# Fitting a nanobody to a charged and aromatic site on CutA1

This site on CutA1, a divalent ion tolerance protein from Dictyoglomus, posed a problem of mixed chemistry. Its helices presented charged and amide groups beside aliphatic side chains, while its strands and loops set glutamates and a lysine among aromatic rings. A binder had to cover the nonpolar surface while supplying partners for the polar groups it took out of water.

Target sequence: MILTVVTINSLENAEKIANVLLDEKLCACVNIIPEAKSIYIWQGEKKVEMEVIMLIKTEKSKFSELVKRIRELHPYKLPEIIGIPINYGLPEYLEWIKSSLQ

Starting nanobody: QVQLVESGGGLVQAGGSLRLSCAASGATDDITRMTWFRQAPGKEREFVAAVDLKIGTTTYLPSVKGRFTISRDNAKNTVYLQMSSLKPEDTAVYYCGGAVMVRGTGLNKADYWGQGTQVTVSS

The predicted pose of the binder on its target:
Amino acid sequence: MILTVVTINSLENAEKIANVLLDEKLCACVNIIPEAKSIYIWQGEKKVEMEVIMLIKTEKSKFSELVKRIRELHPYKLPEIIGIPINYGLPEYLEWIKSSLQ
Amino acid sequence: QVQLVESGGGLVQAGGSLRLSCAASGATDDITRMTWFRQAPGKEREFVAAVDLKIGTTTYLPSVKGRFTISRDNAKNTVYLQMSSLKPEDTAVYYCGGAVMVRGTGLNKADYWGQGTQVTVSS
């Protein structure tokens, strides 16, 4: 099981991408955090921006196709797409994720 | 070398309509968002409408939502702003902007700019 973290420019884009991923059975669930402050250095300058975070739950076997599909839809040239292994979870919830992707 | 050329501005009476066009040419493959801005005399430039080219999402300044529509024709590499129910406060120079969104930025960013087209709304 993989938790995929994606940062994006708007809630509307996050919702559109989430619906595509669910319809194509590339993930079981997407949580959207509508407001996050991103602080980073770009080309020597400190940047502060308001962004949206997507928490995408899927199986390891789906991750490669998930990343490809997000890149096709994501408005950034270099989107933040980070996979985190889910080592522990409520067993019934993890089974639900698996069954949702069948 | 990206070139953006606006057209379709002019003089119109309040309540009237205009359609602005922004034709893009040159090395446009990296542009991911097209935006209309406007600037009235003595005021700061303001965001009007944008379209995210990959997913098609449109965003509008609240005061123009429902009156203005951004659209595109991919075959002509052209973005349009259909303006209706025009008001004297819509009087401005309208600019087309193109953005390469490497990482998220505000709605006021453009990497490429057109020369602008004047829109004047008389009462």

All structures and effects described here came from computation, not from experiment. Residues are numbered sequentially along each chain, without an antibody numbering scheme. Each mutant was made from the best design so far, the incumbent, and compared with it.

## CDR3 beside the target's strands

The G104→V variant was predicted to bind the target about as well as the starting design. The CDR3 glycine had only grazed target Y40, E49, E51 and Y76, whereas valine packed against all of them and N9. However, binder R103 lost its salt bridges to target E51 and E80, and binder M101 came away from target Y76. The gains and losses may have cancelled, and glycine was kept.

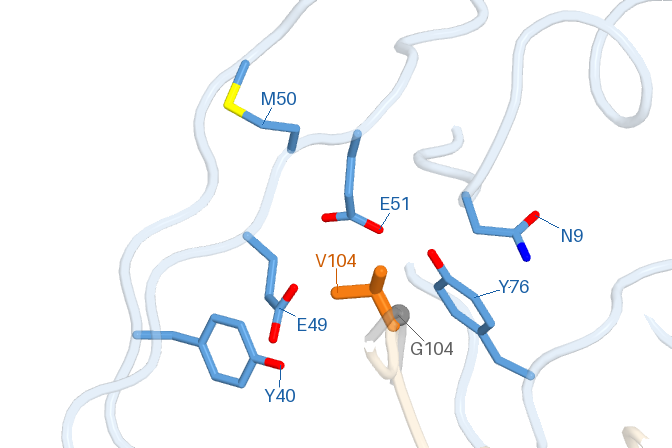
G104→V is shown with the old side chain in gray, the new one in orange, and target residues including N9, Y40, E49, E51 and Y76 in blue. Only one of the repeated predictions is pictured each time, with dashes for its possible hydrogen bonds; only those that persist from model to model count as bonds in the text.

## CDR2 and the target's helices

Upon R33→Q and T57→K, the complex was predicted to form less readily. In CDR1, R33 had made only glancing contact with target N9. In CDR2, T57 had rested against target E12 and N13 and hydrogen bonded to N13 and K16. The mutant could not be placed reliably. A long cation beside target K16 may have been unfavorable, but the mutations were not separated, and both were dropped.

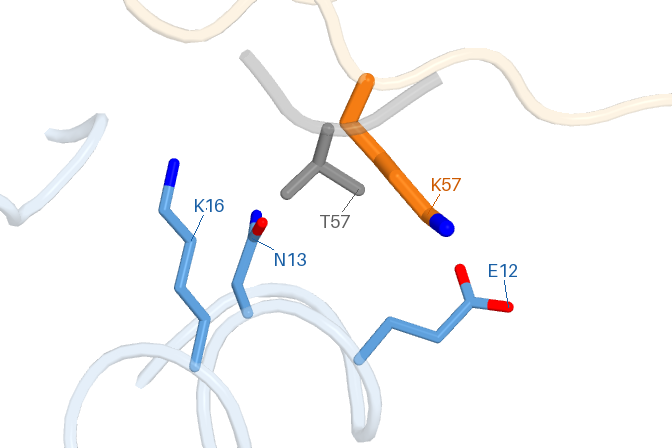
T57→K is shown with target E12, N13 and K16.

Introduced together, T57→Y and M101→F were a setback for predicted binding. In CDR3, M101 had lain against target N9, P75 and Y76, with its backbone hydrogen bonded to that of K77. No dependable structure emerged. Either new ring might have crowded the interface, and neither was retained.

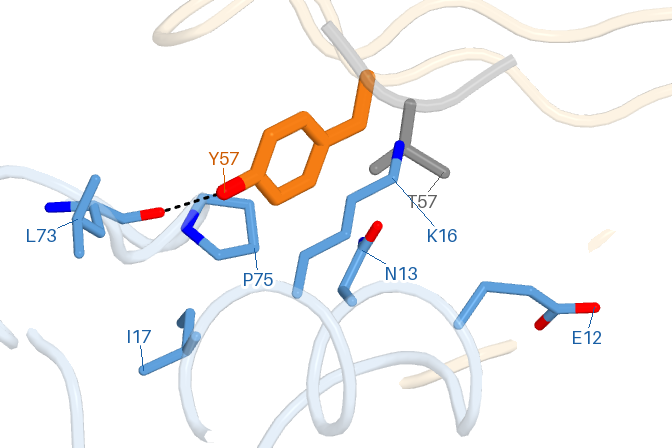
T57→Y is shown with target E12, N13, K16, I17, L73 and P75.

The outcome of D52→E with K54→N was a predicted gain in binding. Binder D52 had hydrogen bonded to target N13, and glutamate, a methylene longer, reached N9 as well. Binder K54 had packed against target H74 and P75 and bonded to the backbone of R71 and H74. Asparagine kept the H74 bond and settled against L73.

Elsewhere, binder D30 gained packing with target K77, while binder V102 lost its backbone bond to target L78. Better matched side-chain lengths could explain the gain, though neither CDR2 mutation could be credited alone. This mutant became the incumbent.

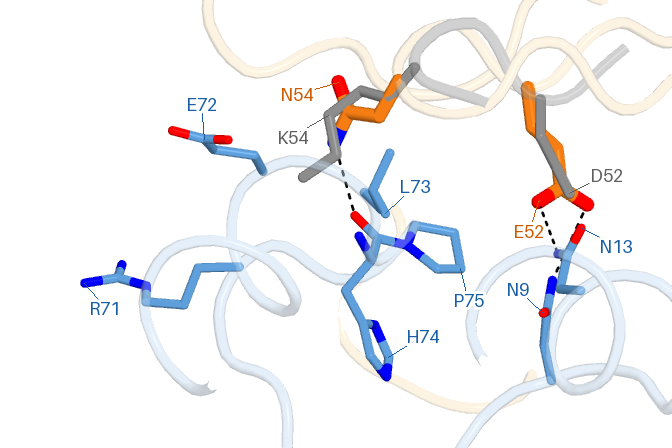
D52→E and K54→N are shown with target N9, N13 and R71 through P75.

## CDR3 and the target's glutamates

With T105→N, predicted binding stayed put. The CDR3 threonine had made a backbone hydrogen bond with target E49, and asparagine held no lasting contact. That bond therefore seemed to contribute little. The incumbent was unchanged.

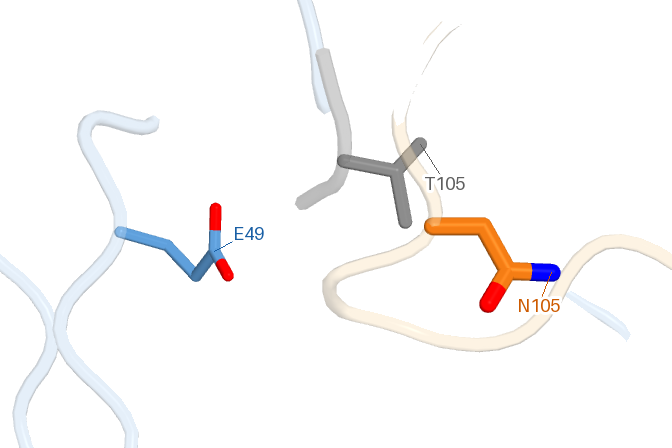
T105→N is shown with target E49.

The R103→I variant was expected to bind the target worse. Arginine had packed against target Y40, E51 and Y76 and formed salt bridges with E51 and E80. Isoleucine instead made nonpolar contact with target Y40, W42 and L78. Binder V102 gained backbone bonds to target K77 and L78, but binder G104 lost its bond to target Y76, and binder T32 traded a bond to target P75 for packing on K77. The new contacts apparently did not repay the loss of charge pairing, so arginine stayed.

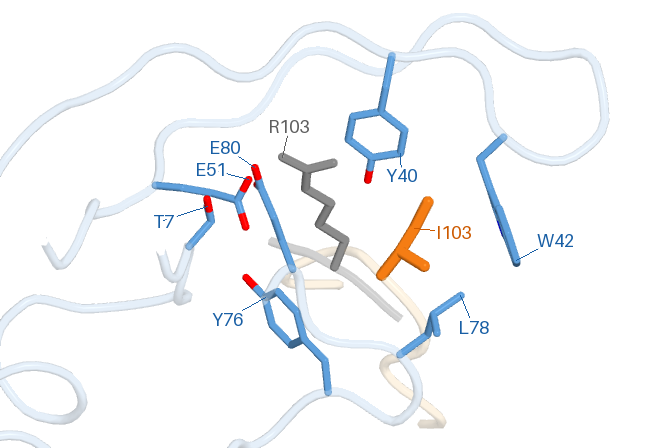
R103→I is shown with target residues including Y40, W42, E51, Y76, L78 and E80.

## CDR2 along the helix bearing target N13 and K16

Upon I55→P, the modelled complex formed far less readily. Binder I55 had lain against target K16 and I17, a natural match for a branched hydrocarbon, since the stem of lysine is also nonpolar. The mutant had no trustworthy placement and was discarded. Proline reaches less far and restricts the backbone, so it may have disturbed both the packing and the loop.

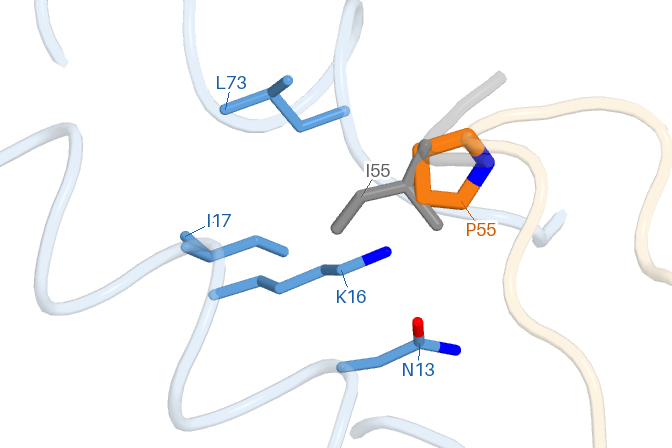
I55→P is shown with target N13, K16, I17 and L73.

Introduced into the incumbent, I55→M and T57→G were a large setback for computed binding. The prediction did not settle on a binding mode, and the pair was rejected. Methionine offered target K16 and I17 a more flexible partner, while glycine removed the side chain that had met E12, N13 and K16. Either change could have loosened CDR2.

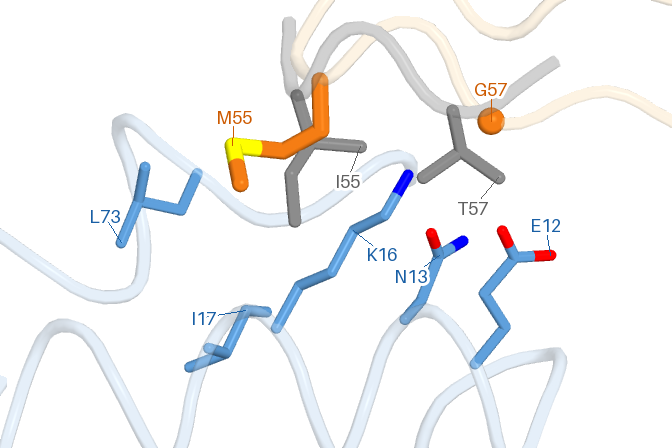
I55→M and T57→G are shown with target E12, N13, K16, I17 and L73.

The outcome of I55→Y with M101→F was a large predicted loss of binding. Rings replaced both the isoleucine beside target K16 and I17 and the methionine whose backbone paired with target K77. Excess bulk was a plausible cause, but there was no reliable structure to show where. The incumbent stood.

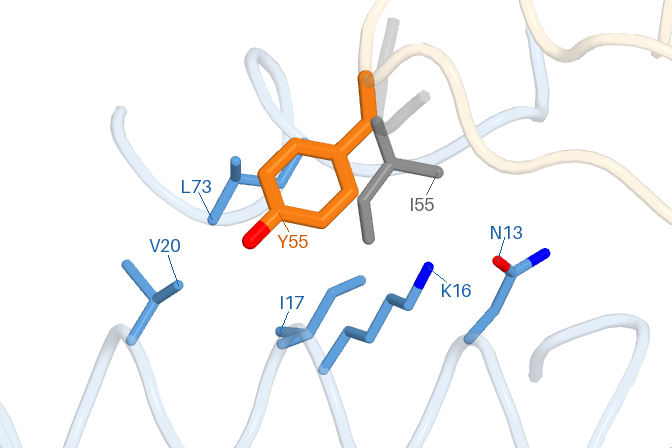
I55→Y is shown with target N13, K16, I17, V20 and L73.

With T57→S, predicted binding went down, and the binder's position became uncertain. Serine kept a hydroxyl that could in principle bond to target N13 and K16, but lacked threonine's methyl group. That methyl may have supplied packing against target E12 and N13 or helped orient the hydroxyl. Threonine was retained.

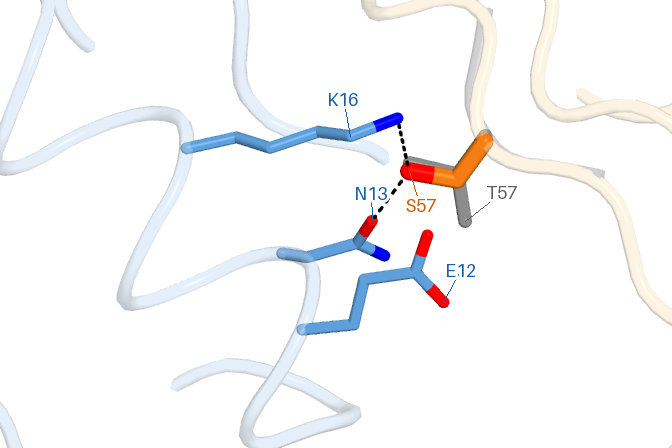
T57→S is shown with target E12, N13 and K16.

## CDR3 and the loop from target Y76 to E80

The variant carrying R103→L and G104→E was predicted to bind far worse. Leucine could not replace arginine's salt bridges to target E51 and E80, and glutamate added an acid where glycine's backbone had bonded to target Y76. No credible complex was obtained, so repulsion from this acidic patch remained an inference. Both mutations were dropped.

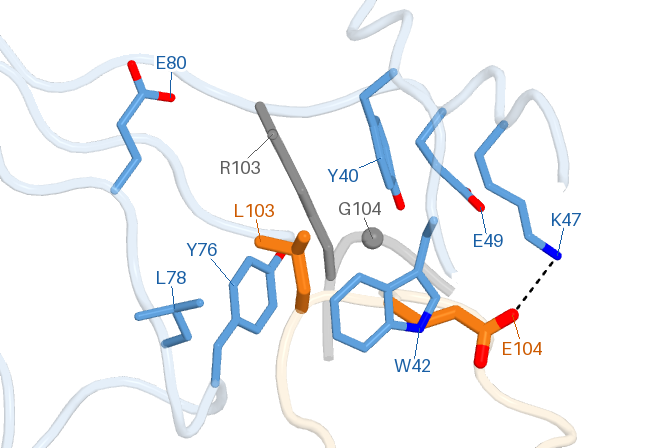
R103→L and G104→E are shown with target residues including Y40, W42, E49, Y76 and E80.

Upon V102→Y, the complex was predicted to form more readily. Valine had touched target W42, whereas tyrosine lay against K77 and L78. Binder N54 also gained packing with target E72, and binder M101 with target P75, although binder G104 lost its bond to target Y76. The broad ring probably covered the nonpolar parts of this target loop better than valine could. This mutant became the incumbent.

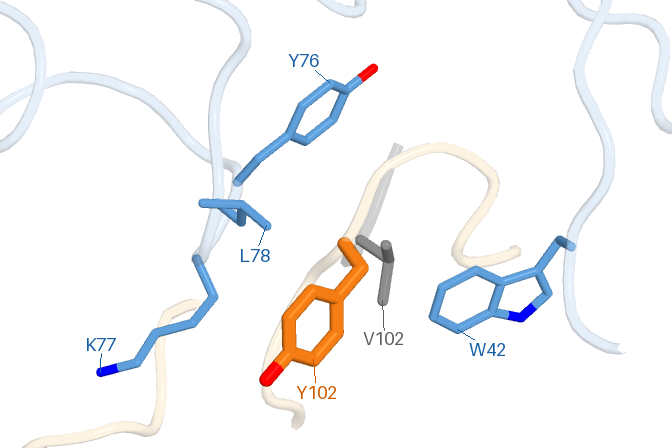
V102→Y is shown with target W42, Y76, K77 and L78.

## CDR1 and CDR2 around the helical face

Introduced as a pair, T32→W and T57→K were a major setback for predicted binding. In CDR1, T32 had only skimmed target P75, and tryptophan may have been too large there. Lysine again removed the threonine that bonded to target N13 and K16. The mutant gave no reliable geometry to distinguish these explanations and was set aside.

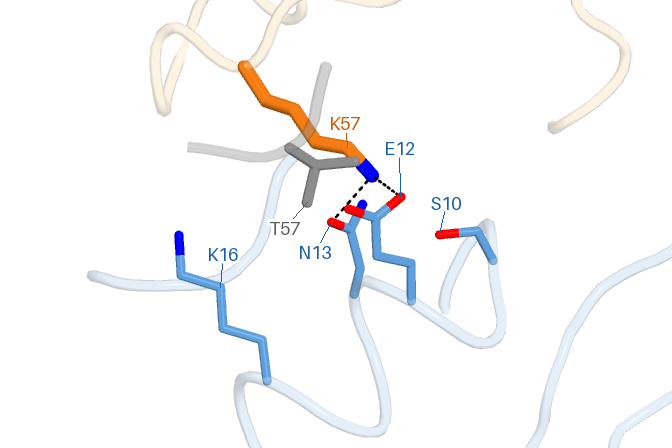
T57→K is shown with target S10, E12, N13 and K16.

The outcome of N54→F was a loss of computed binding. Asparagine had packed against target E72 and L73 and bonded to the backbone of H74. Phenylalanine, whose side chain cannot make that bond, merely brushed E72. The position seemed to suit a polar group able to reach the target backbone, and asparagine stayed.

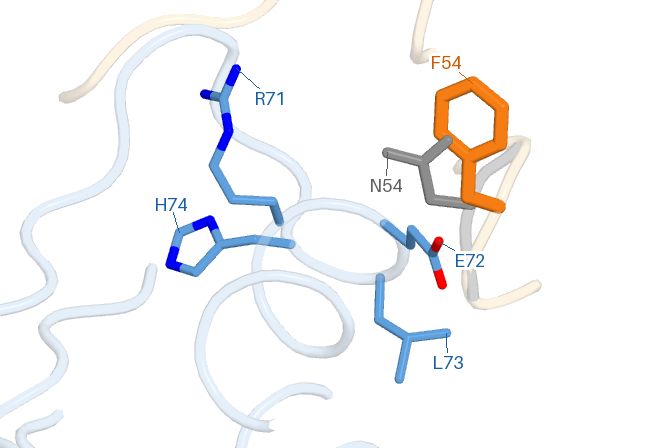
N54→F is shown with target R71, E72, L73 and H74.

With T57→V, predicted binding fell sharply, and no dependable arrangement was found. Valine has nearly the shape of threonine but no hydroxyl to offer target N13 and K16. Read alongside the serine mutant, this suggested that the position needed the hydroxyl and the methyl together. Threonine was kept.

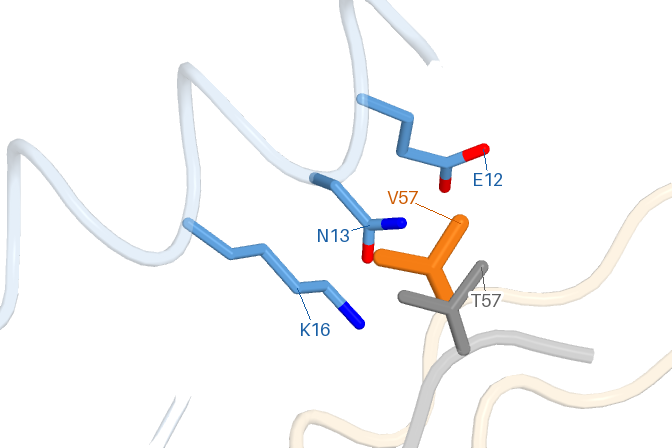
T57→V is shown with target E12, N13 and K16.

## Along the length of CDR3

The M101→V variant was predicted to bind the target better. Valine gave up methionine's packing against target P75 but kept the backbone bond to K77. Binder Y102 gained a backbone bond to target L78, and binder T32 and I55 gained packing with target K77 and N13, respectively. Packing was lost between binder V100 and target K77, and between binder R103 and target E51.

Valine favors an extended backbone, which may have helped CDR3 pair with the target loop even as the side chain itself touched less. This mutant became the incumbent.

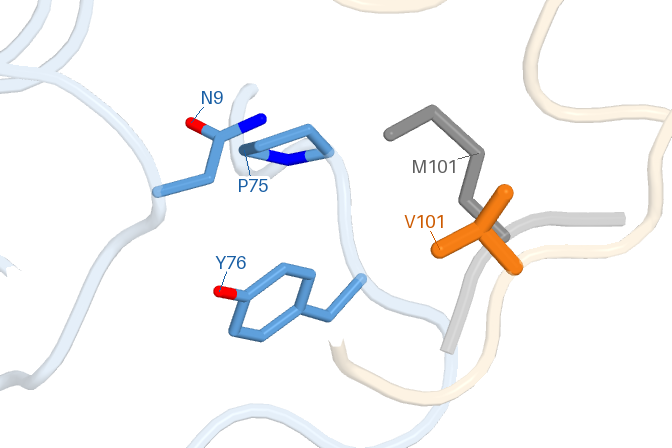
M101→V is shown with target N9, P75 and Y76.

Upon V100→F and R103→M, the complex was expected to form far less readily, and it could not be modelled with confidence. Binder V100 had scarcely met target K77, while R103 had packed against target Y40 and Y76 and paired with E51 and E80. Loss of that charge fitted the earlier arginine replacements, though the added ring may also have contributed. Neither mutation was kept.

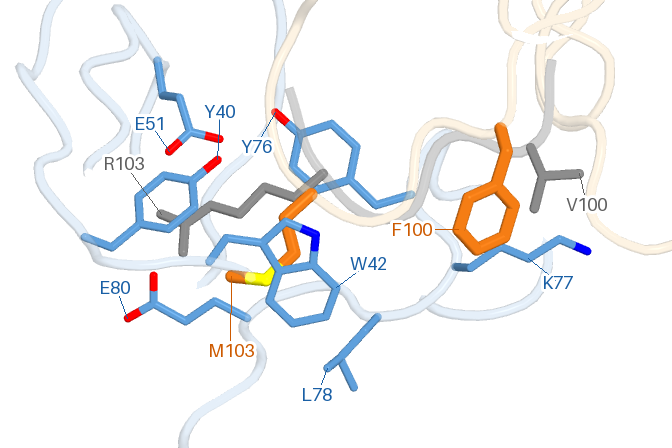
V100→F and R103→M are shown with target residues including Y40, E51, Y76, K77 and E80.

Introduced into this binder, N108→D was a neutral change for predicted binding. Neither residue made steady contact with the target, so the new charge probably lay too far away to matter. The incumbent remained.

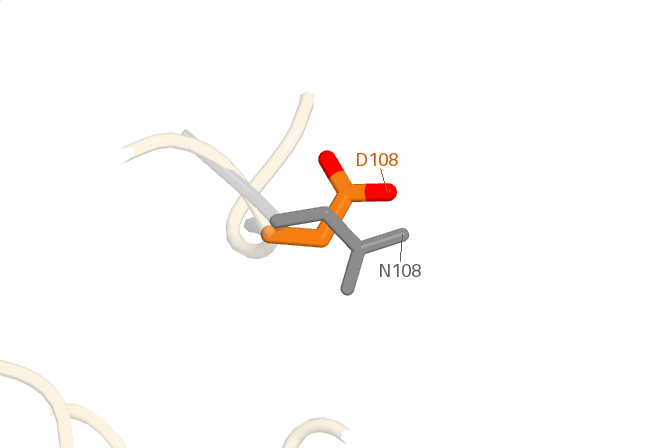
N108→D is shown with no target residue near enough to draw.

The outcome of G106→N was no real change in predicted binding. Glycine and asparagine alike only grazed target E49, suggesting that the added amide found no useful partner. It was not carried forward.

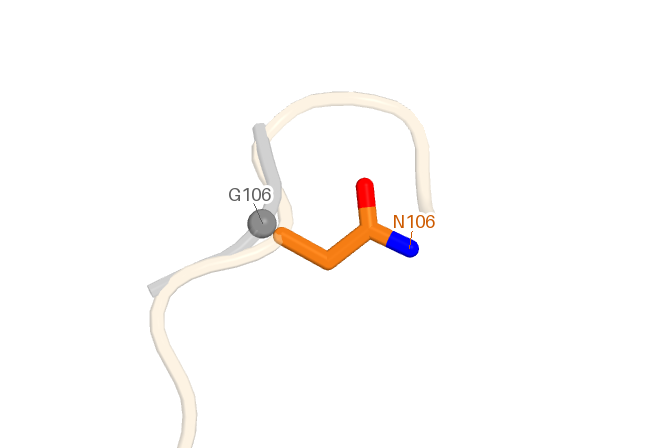
G106→N is shown with no target residue within drawing range.

## The whole interface

The best design carried D52→E, K54→N, M101→V and V102→Y. It was predicted to bind far better than the starting nanobody, and its interface was modelled with confidence.

Final sequence: QVQLVESGGGLVQAGGSLRLSCAASGATDDITRMTWFRQAPGKEREFVAAVELNIGTTTYLPSVKGRFTISRDNAKNTVYLQMSSLKPEDTAVYYCGGAVVYRGTGLNKADYWGQGTQVTVSS

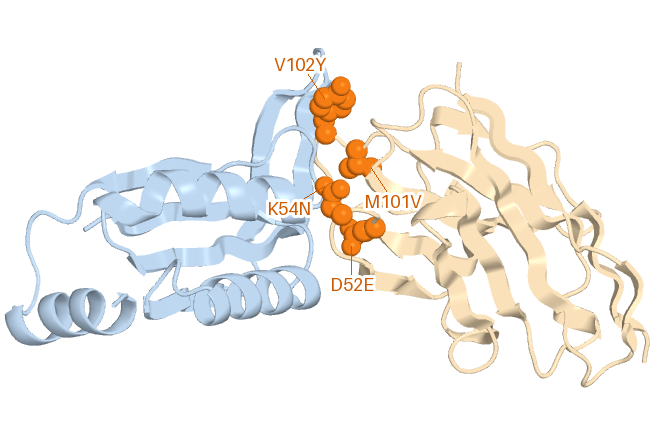
The final complex is shown with the target in pale blue, the binder in pale orange, and the side chains that differ from the start as orange spheres.

On the helical face, the predictions favored a closely fitted, largely polar CDR2. Binder E52 bonded to target N9 and N13, and binder N54 to the backbone of target H74, although their benefit was seen only as a pair. Binder I55 supplied aliphatic packing against target N13, K16 and I17. Position 57 preferred threonine even over its near relatives, serine and valine.

In CDR3, the predictions favored a compact valine at 101 and an aromatic tyrosine at 102. Their backbones paired with target K77 and L78, and the ring covered target W42, K77 and L78 in the final model. Position 103 called for arginine, whose positive charge met target E51 and E80. From CDR1, D30 and T32 also engaged target K77, though neither was mutated alone.

The predictions disfavored uncharged replacements for binder R103, any tested replacement for T57, proline at 55 and phenylalanine at 54. Aromatic rings at 32, 55, 100 and 101 also fared poorly, but were tried only alongside other mutations. Single mutations at 104, 105, 106 and 108 left predicted binding about where it was.